# Designing a minibinder against an outer membrane beta-barrel domain protein

The target is an outer membrane protein beta-barrel domain protein from Calidithermus. The site is a broad, largely hydrophobic surface formed by neighbouring beta strands and their loops.

Target sequence: MRPYLVLLALLWGMASAQSYEPNRLFVGAGLDFNWLAGSSYPSLTFQAGDYDLFGSLGLRAHVGFGQGSVGFFEFGLHALSALGQGRFFPYGGGGVGVIFGGGVALWGLEGVAGAEFFVNPALSIGAEIAPSLYLANGSAVLGFRLRLGPNLR

Starting binder, a helical design of 91 residues: SPRARRLYDMAKRLHRMLFGDEDSFLYHFFLGFVAFVAGSQDLLDEAMEKADESQGPDAELSRYIVRAFKSLAAGDSLSKLFDFINYFFSN

In silico complex, binder last:
């Protein structure tokens, strides 16, 4: 028996039952931990979006920069679905991205899964993972991103 | 639009909460990005005025990124974006 799963489900249920009802417009910032093409590196990102832009489907843009073996600059556009509406605010989706660095540009697809925990109705701390597949000179490169940071609603 | 102004003001608040500074590359980058995403020419012009007034150590980098956001929003070529990218990696 995995009692930790039951506990997590109960905590999720209790947190989701709180009547926060956060605004669907948001801005945020994130400290990212990235793995791409066998390298790991930090980056700083900013995001803005609206979870209700197309009814139950939202849109988020993000932009950022960081330093791996070289400096880089990134953009992304994600479709997101809110999976909750309380103090615990899970979400998921996917989209496209582009990364500029080292004299090259990569573009690819990203999956997104994350959650926000609201400290108060206007401020949350988010955690997110984003597996990715980027194209480089006719081959595909697997990536992964972990993002932590605050959002305002 | 009121929605665009709300996003922009939220971005100012978040940056102030995290960094406290209102004349840094991060400030201009974040505000320019949000003005672009919100699709507001008035806010992009406001962001550009702030970047033009910048006296911080990264003032030129800030002007490049906000100029790039304005150019993208206007439907111009990608040349201003590449100008920023080249400047960023040269400095």
């Amino acid at each position: 028996m995995r009692p930790y799963l039951v506990l997590l489900a109960l905590l999720w249920g209790m947190a989701s039952a709180q009547s926060y009802e956060p605004n669907r417009l948001f801005v945020g910032a994130g400290l990212d931990f990235n793995w791409l093409a066998g390298s790991s590196y930090p980056s700083l990102t900013f995001q803005a979006g609206d979870y209700d832009l197309f009814g139950s489907l939202g849109l988020r843009a993000h932009v950022g920069f960081g330093q791996g073996s070289v400096g880089f600059f990134e953009f992304g556009l994600h479709a997101l679905s809110a999976l909750g509406q309380g103090r615990f605010f899970p979400y998921g989706g996917g989209g496209v991205g582009v990364i500029f660095g080292g004299g090259v540009a990569l573009w690819g697809l990203e999956g997104v899964a994350g959650a926000e925990f609201f400290v108060n109705p206007a401020l949350s701390i988010g955690a997110e993972i984003a597996p990715s597949l980027y194209l480089a000179n006719g081959s595909a490169v697997l990536g992964f991103r972990l993002r932590l940071g605050p959002n305002l609603r | 639009s009121p929605r665009a102004r709300r996003l922009y003001d939220m971005a100012k608040r978040l940056h102030r909460m995290l960094f406290g500074d209102e004349d840094s590359f991060l400030y201009h980058f974040f505000l320019g990005f949000v003005a672009f995403v919100a699709g507001s020419q008035d806010l992009l012009d406001e962001a550009m005025e702030k970047a033009d007034e910048s006296q911080g150590p990264d003032a030129e980098l800030s002007r490049y990124i906000v100029r790039a956001f304005k150019s993208l929003a206007a439907g111009d070529s990608l040349s201003k974006l590449f100008d920023f990218i080249n400047y960023f990696f040269s400095n």

All structures and binding outcomes described here are computed, and none is measured. The binder meets the site with helices 1, 2 and 5. Each trial makes substitutions in the current lead, the best design so far, and is compared with it.

## Trial 1: L7Q/M10F

Is L7Q/M10F bad news for predicted binding?

Result: Yes, predicted binding suffers badly. In the current lead, helix 1 rests Leu7 on target Leu25 and extends Met10 across target Leu25, Phe26, Val27 and Arg153. The variant cannot be placed reliably. Polar glutamine, a rigid ring replacing flexible methionine, or both may suit this patch poorly.

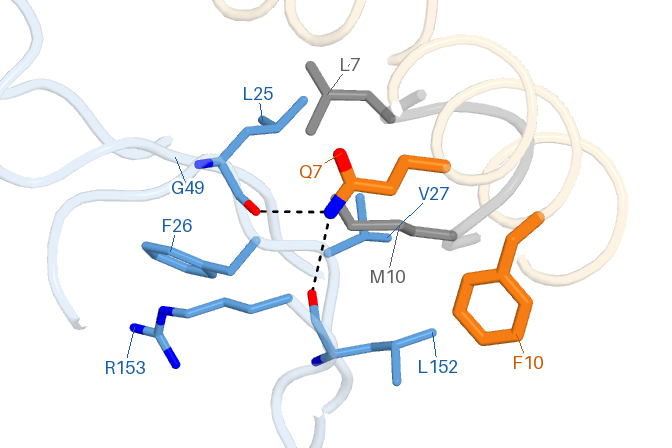
L7Q/M10F near target Leu25, Phe26, Val27 and Arg153, with old side chains gray, new ones orange and target residues blue. These views use one predicted model apiece and draw its polar contacts as dashes; only those that persist from model to model count as bonds in the text.

## Trial 2: L18E/F84K

Should L18E/F84K be considered a downgrade from the current lead?

Result: Yes, a large predicted downgrade. Binder Leu18 normally lies against target Pro150, and binder Phe84 against target Phe73. The variant has no dependable binding arrangement, plausibly because burying charges against nonpolar partners strips away their water without compensation.

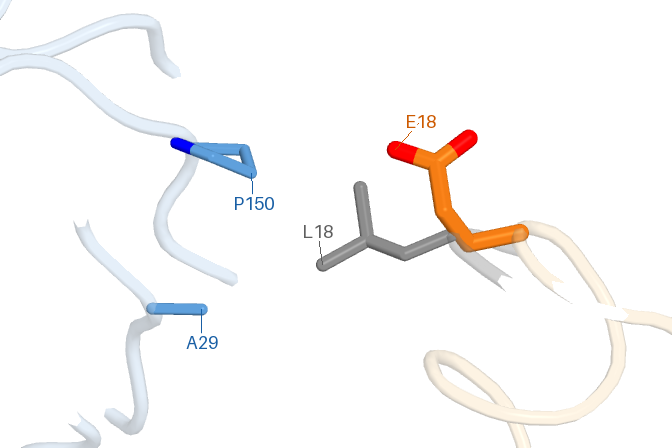
L18E near target Ala29 and Pro150, with the variant overlaid on the earlier design's pose.

## Trial 3: F33H/V34N

Is any binding benefit expected from F33H/V34N?

Result: None; it is a major predicted liability. Binder Phe33, on helix 2, covers target Phe46, Gln47, Ala61, His62 and Val63, while binder Val34 grazes target Val27 and Ala48. Both replacements are more polar, which may explain why the variant finds no convincing fit on these strands.

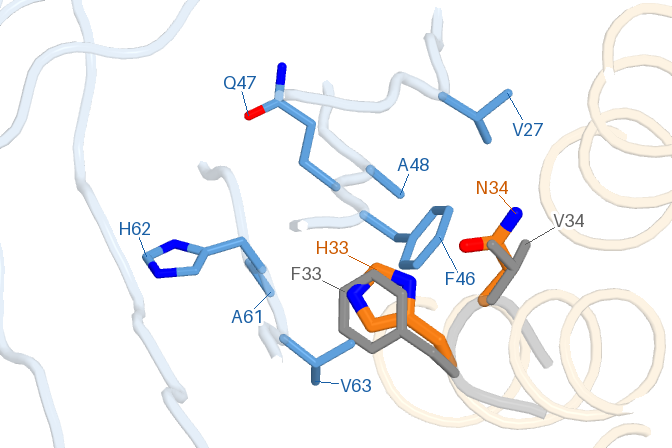
F33H/V34N with target Val27, Phe46, Ala48, Ala61 and Val63.

## Trial 4: A11S/V37I

Would A11S/V37I be predicted to bind less well than the current lead?

Result: Yes, far less well in the model. Binder Ser11 skims target Val27 as alanine does, and binder Ile37 presses on target Ala48 and Ala61, which valine hardly reaches. However, binder Leu14, Met17 and Phe29 lose target Pro150, Leu123 and Phe46, respectively. A local gain may come at the expense of the wider fit.

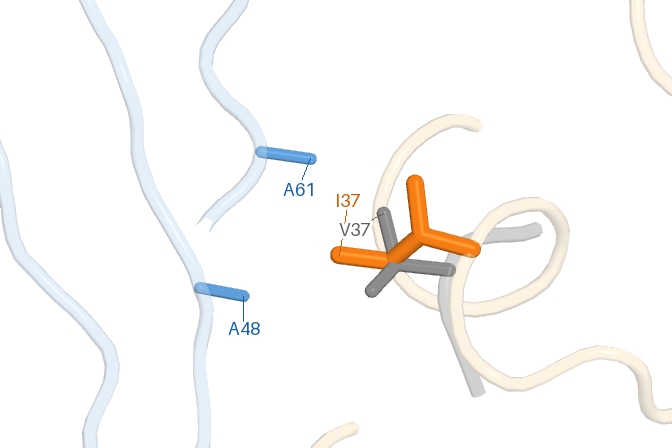
V37I beside target Ala48 and Ala61.

## Trial 5: A11L/F30R/F33M/F89Y

Is A11L/F30R/F33M/F89Y a stronger or weaker predicted binder than the current lead?

Result: A much weaker one, as computed, with its position unresolved. Beforehand, binder Ala11 brushes target Val27, binder Phe30 and Phe33 share target Phe46, and binder Phe89 meets target Gly71, Phe72 and Gly101. Arginine's charge in a nonpolar patch is a likely problem, though its effect is not isolated.

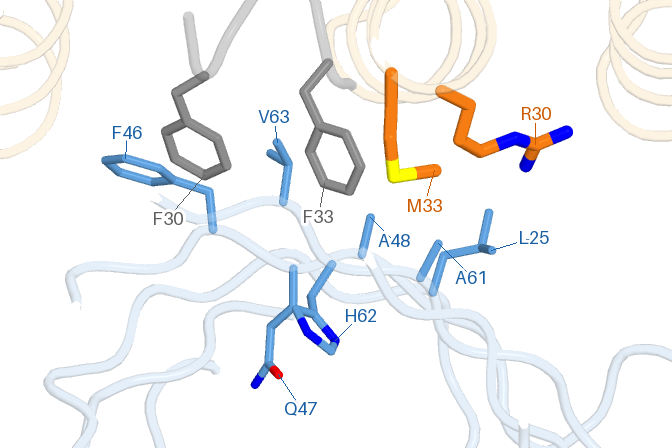
F30R/F33M near target Leu25, Phe46, Ala61 and Val63.

## Trial 6: V34A/L81E

Does V34A/L81E spell trouble for modelled binding?

Result: Yes, modelled binding drops. Binder Ala34 gives up valine's light touch on target Val27 and Ala48, and binder Glu81 loses leucine's contact with target Phe75. Nearby, binder Phe30 and Phe84 separate from target Val27 and Phe73, respectively. Although binder Leu7 gains target Val27, thinner hydrophobic coverage probably accounts for the decline.

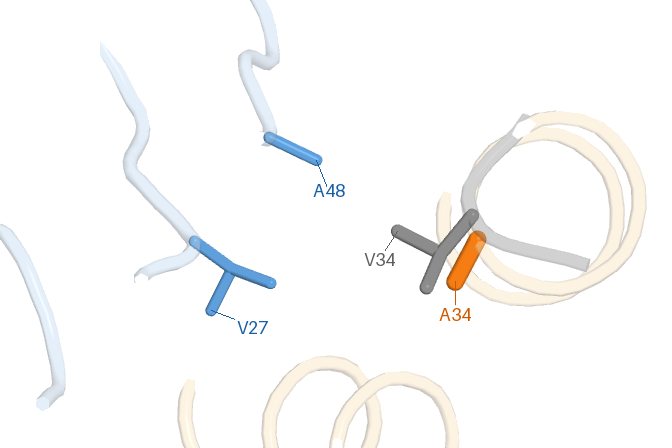
V34A beside target Val27 and Ala48.

## Trial 7: L14R/F33L/F69L/F89W

Is L14R/F33L/F69L/F89W a step down from the current lead?

Result: Yes, a steep predicted step down, without a trustworthy model of the complex. Binder Leu14 ordinarily nestles among target Val27, Gly28, Pro150 and Leu152, an unpromising place for a charge. The binder also loses Phe33's broad ring, changes Phe69 at the fringe of target Phe75, and enlarges Phe89. Any of these could contribute.

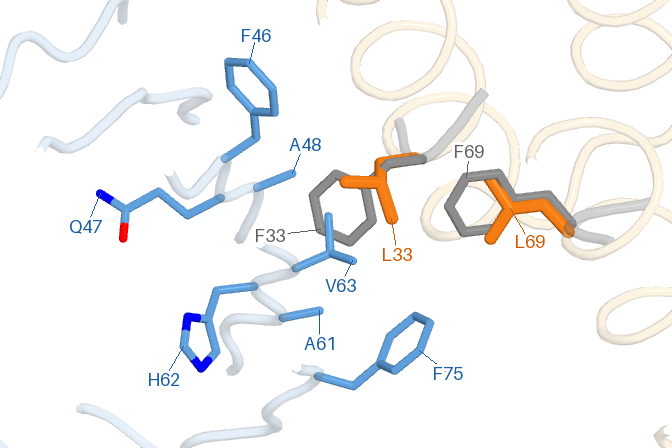
F33L/F69L overlaid on the earlier design's pose, near target Phe46, Val63 and Phe75.

## Trial 8: L14F/F30Y/F84M/F89W

Does L14F/F30Y/F84M/F89W offer any predicted binding benefit?

Result: No, it carries a heavy predicted cost, and its placement is uncertain. In the current lead, binder Leu14 and Phe30 share target Val27, while binder Phe84 and Phe89 meet target Phe73 and Phe72, respectively. The replacements remain largely hydrophobic, suggesting that size and shape matter too.

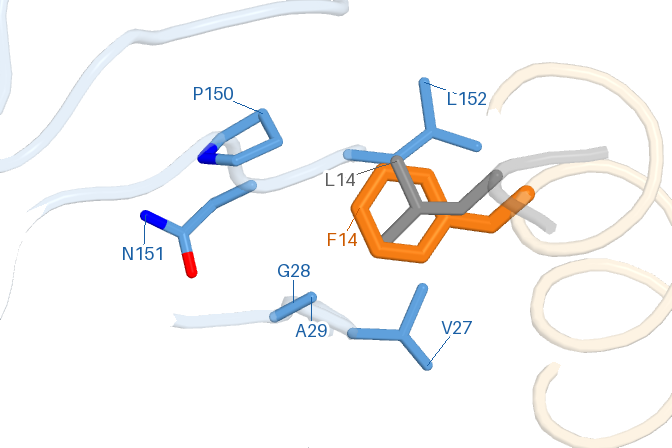
L14F among target Val27, Gly28, Pro150 and Leu152.

## Trial 9: L7I/M10A/E22S/D58N

Is L7I/M10A/E22S/D58N expected to hold the target less well than the current lead?

Result: Yes, predicted binding is far poorer, and no reliable pose emerges. Binder Glu22 and Asp58 have no lasting target contacts to lose, so suspicion falls on helix 1. Alanine cannot match methionine's reach across target Leu25, Phe26, Val27 and Arg153, and isoleucine changes the shape offered to target Leu25.

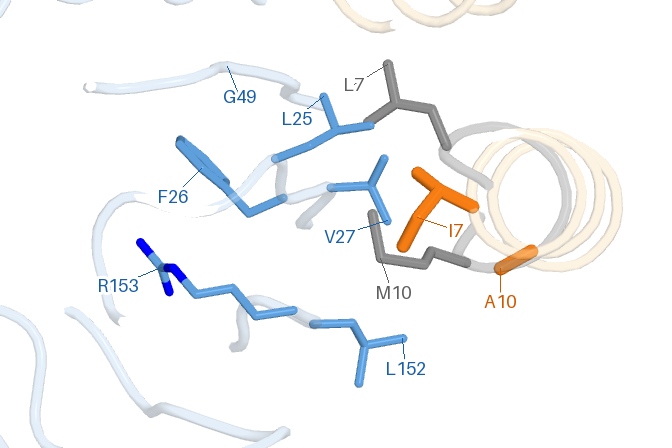
L7I/M10A near target Leu25, Phe26, Val27 and Arg153.

## Trial 10: F30A/F88H

Which better describes F30A/F88H: stronger or weaker predicted binding?

Result: Far weaker predicted binding, so the starting design remains the current lead. Binder Phe30 bridges target Val27 and Phe46, and binder Phe88 leans on target Phe65. Removing one ring and making the other more polar probably sacrifices hydrophobic burial, though the variant's geometry is too uncertain to confirm this.

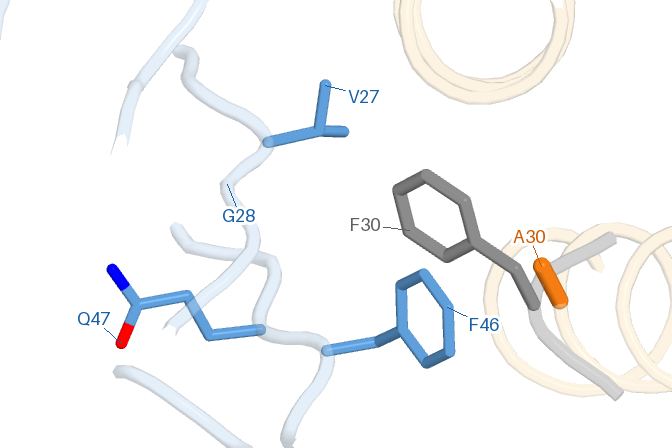
F30A beside target Val27, Gly28, Phe46 and Gln47.

## Trial 11: P2A/H28F

Is P2A/H28F bad news for predicted binding?

Result: No, good news: predicted binding rises, and this variant becomes the current lead. Neither position touches the target steadily, before or after. Elsewhere, binder Ile85, Phe88 and Phe89 all gain contact with target Phe73. An indirect adjustment of helix 5 is possible, but the contacts do not reveal its cause.

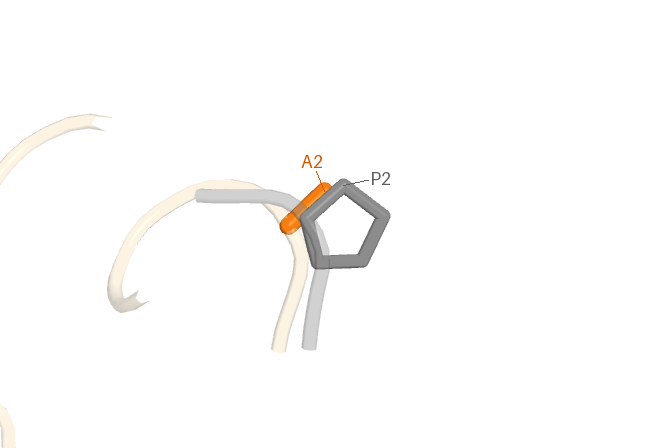
P2A, with no target residue near enough to draw.

## Trial 12: L26T/A47L

Should L26T/A47L count as a downgrade from the current lead?

Result: No, it is a predicted upgrade, and both substitutions carry forward. Binder Thr26 keeps leucine's contacts with target Phe46 and Phe65 but releases target Leu44, which binder Phe19 picks up. Binder Phe29 gains target Gly64, while some contacts go, including binder Ile85 with target Phe73. Binder position 47 stays off the interface. Smaller threonine may let its neighbours settle, or leucine may help the fold.

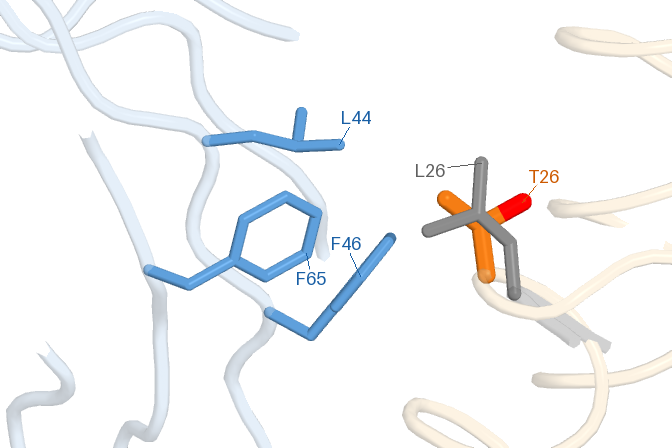
L26T with target Leu44, Phe46 and Phe65.

## Trial 13: F19Y/F30Y

Is there any computed binding benefit from F19Y/F30Y?

Result: None; it is a serious predicted liability. Binder Phe19 rests on target Leu44 and Phe46, whereas its replacement only brushes Leu44. Binder Tyr30 retains target Phe46 but loses target Val27, and binder Leu14 leaves target Pro150. Each tyrosine adds just a hydroxyl, suggesting that at least one position has little room for a polar group.

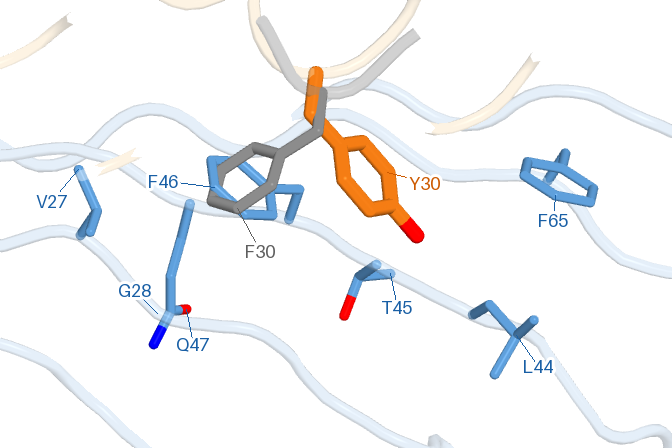
F30Y near target Val27, Leu44, Phe46 and Phe65.

## Trial 14: R13E/G56S

Would R13E/G56S be predicted to bind less well than the current lead?

Result: No, about as well in the model, and the current lead stays. Binder position 13 touches target Leu152 with either charge, presumably through the side chain's carbon stretch. Binder position 56, in a loop, makes no steady contact either way. Binder Met10 regains target Leu25, while binder Thr26 loses target Phe46.

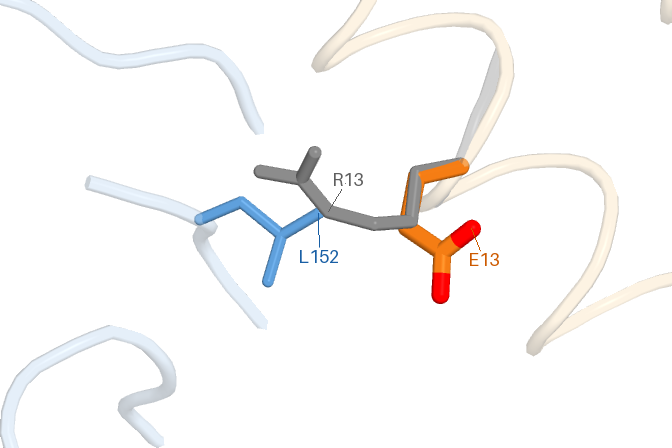
R13E beside target Leu152.

## Trial 15: Y27F/R67A/D76E/F89Q

Does Y27F/R67A/D76E/F89Q make a stronger or weaker modelled binder?

Result: A stronger predicted binder, which becomes the current lead. Binder Phe89, by now resting only on target Gly71, gives way to a glutamine that hydrogen-bonds to that glycine's backbone. Glycine's lack of a side chain can leave its backbone accessible. This bond is an appealing explanation, but the other substitutions, all without steady target contact, could help indirectly.

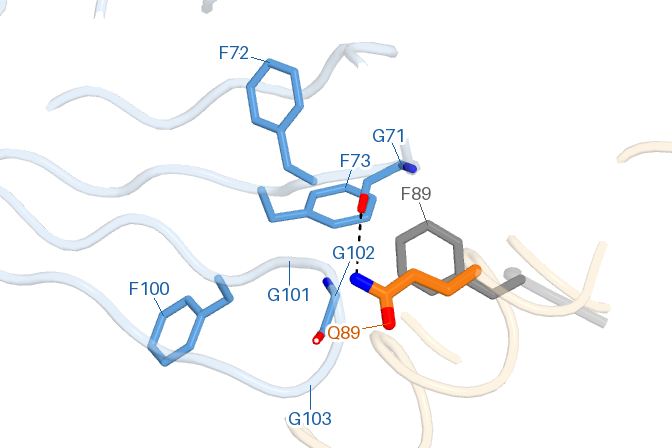
F89Q near target Gly71, Phe72, Phe73 and Gly101.

## Trial 16: R13I/F88Q

Does R13I/F88Q hurt predicted binding?

Result: Yes, predicted binding falls sharply. Binder Ile13 maintains arginine's contact with target Leu152. Binder Phe88 spans target Phe65, Gly71 and Phe73, but glutamine retains only Phe73. Binder Leu14, Thr26 and Phe33 also lose target Leu152, Phe46 and Ala48, respectively. Removing a ring from this aromatic cluster seems the likelier cause.

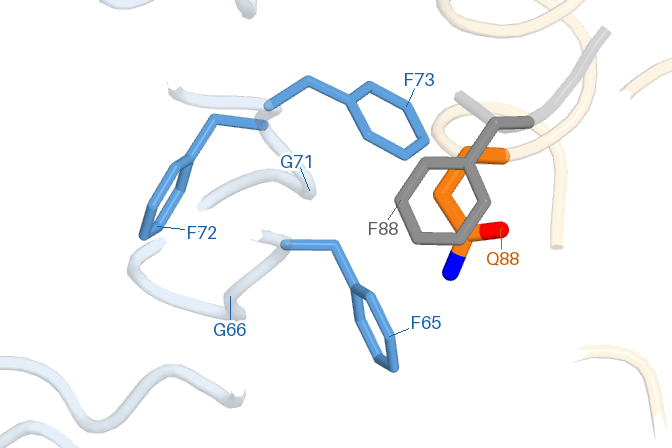
F88Q among target Phe65, Gly71 and Phe73.

## Trial 17: R3V/F33Y/F82V/I85K

Does R3V/F33Y/F82V/I85K amount to a downgrade?

Result: Yes, a severe predicted downgrade, with no credible bound arrangement. In the current lead, binder Arg3 touches target Leu25 and forms a salt bridge with target Asp50, a bond valine cannot make. Binder Phe33 acquires a hydroxyl, and binder Ile85, the partner of target Phe100, turns into charged lysine. Binder Phe82 has no steady target contact but might support the fold. The blame cannot be apportioned.

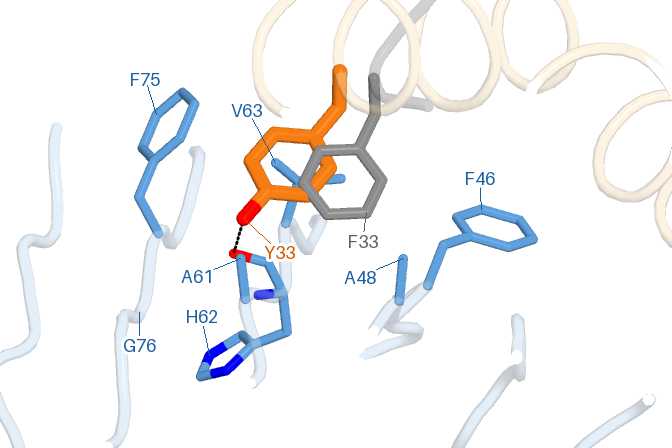
F33Y near target Phe46, Ala48, Ala61, Val63 and Phe75.

## Trial 18: L18F/M48E/D83S/Q89F

Is any binding gain expected from L18F/M48E/D83S/Q89F?

Result: None; predicted binding is worse, and the current lead stays. Binder Phe18 keeps target Pro150 and adds target Leu123. Binder Phe89 contacts target Gly71, Phe72 and Phe73 but forfeits glutamine's hydrogen bond, and binder Leu7 loses target Val27. These losses may outweigh the added packing, although binder positions 48 and 83, both off the interface, could also matter.

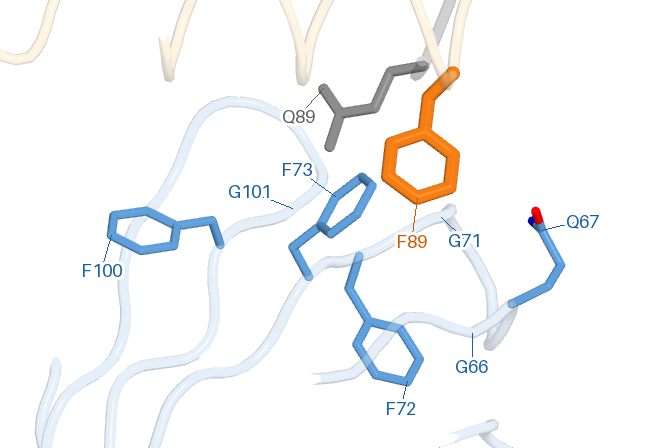
Q89F beside target Gly71, Phe72 and Phe73.

## The resulting design: P2A/L26T/Y27F/H28F/A47L/R67A/D76E/F89Q

The best design overall comes from trial 15 and includes the substitutions of trials 11 and 12. It is predicted to bind far better than the start, with a confidently modelled interface.

Final sequence: SARARRLYDMAKRLHRMLFGDEDSFTFFFFLGFVAFVAGSQDLLDELMEKADESQGPDAELSRYIVAAFKSLAAGESLSKLFDFINYFQSN

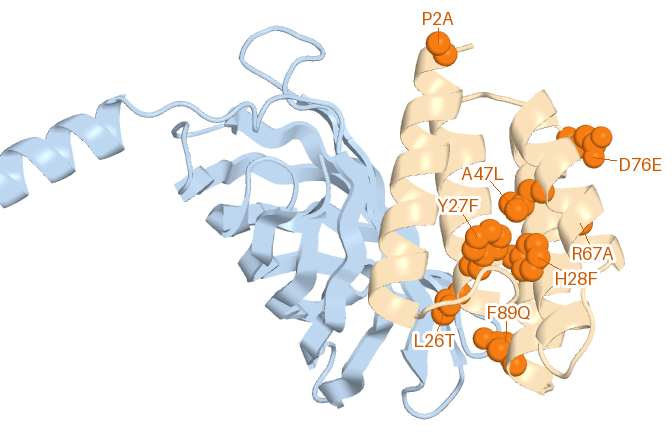
The whole final complex, with the target pale blue, the binder pale orange and side chains that differ from the start as orange spheres.

## What does this target want from a binder?

The predictions favor a broad, closely fitted hydrophobic face. On binder helix 1, Leu7, Met10, Leu14, Met17 and Leu18 supply nonaromatic side chains for the region around target Val27, Leu123 and Pro150. Binder Phe19, Phe25, Phe29, Phe30 and Phe33 cover the strands around target Phe46, Val63 and Phe65, with the smaller binder Thr26 alongside. On helix 5, Phe84 and Phe88 meet target Phe73, and binder Ile85 meets target Phe100.

Polar side chains appear best used where they have a partner: binder Arg3 with target Asp50, and binder Gln89 with the backbone of target Gly71. Positions outside the interface also deserve attention, since every predicted improvement includes at least one.

Because the substitutions come in groups, individual preferences remain inferences. The predictions favor keeping charges out of the hydrophobic face, avoiding polar or smaller replacements for binder Phe30, Phe33 and Phe88, and avoiding added bulk that gains one contact at the cost of the wider fit.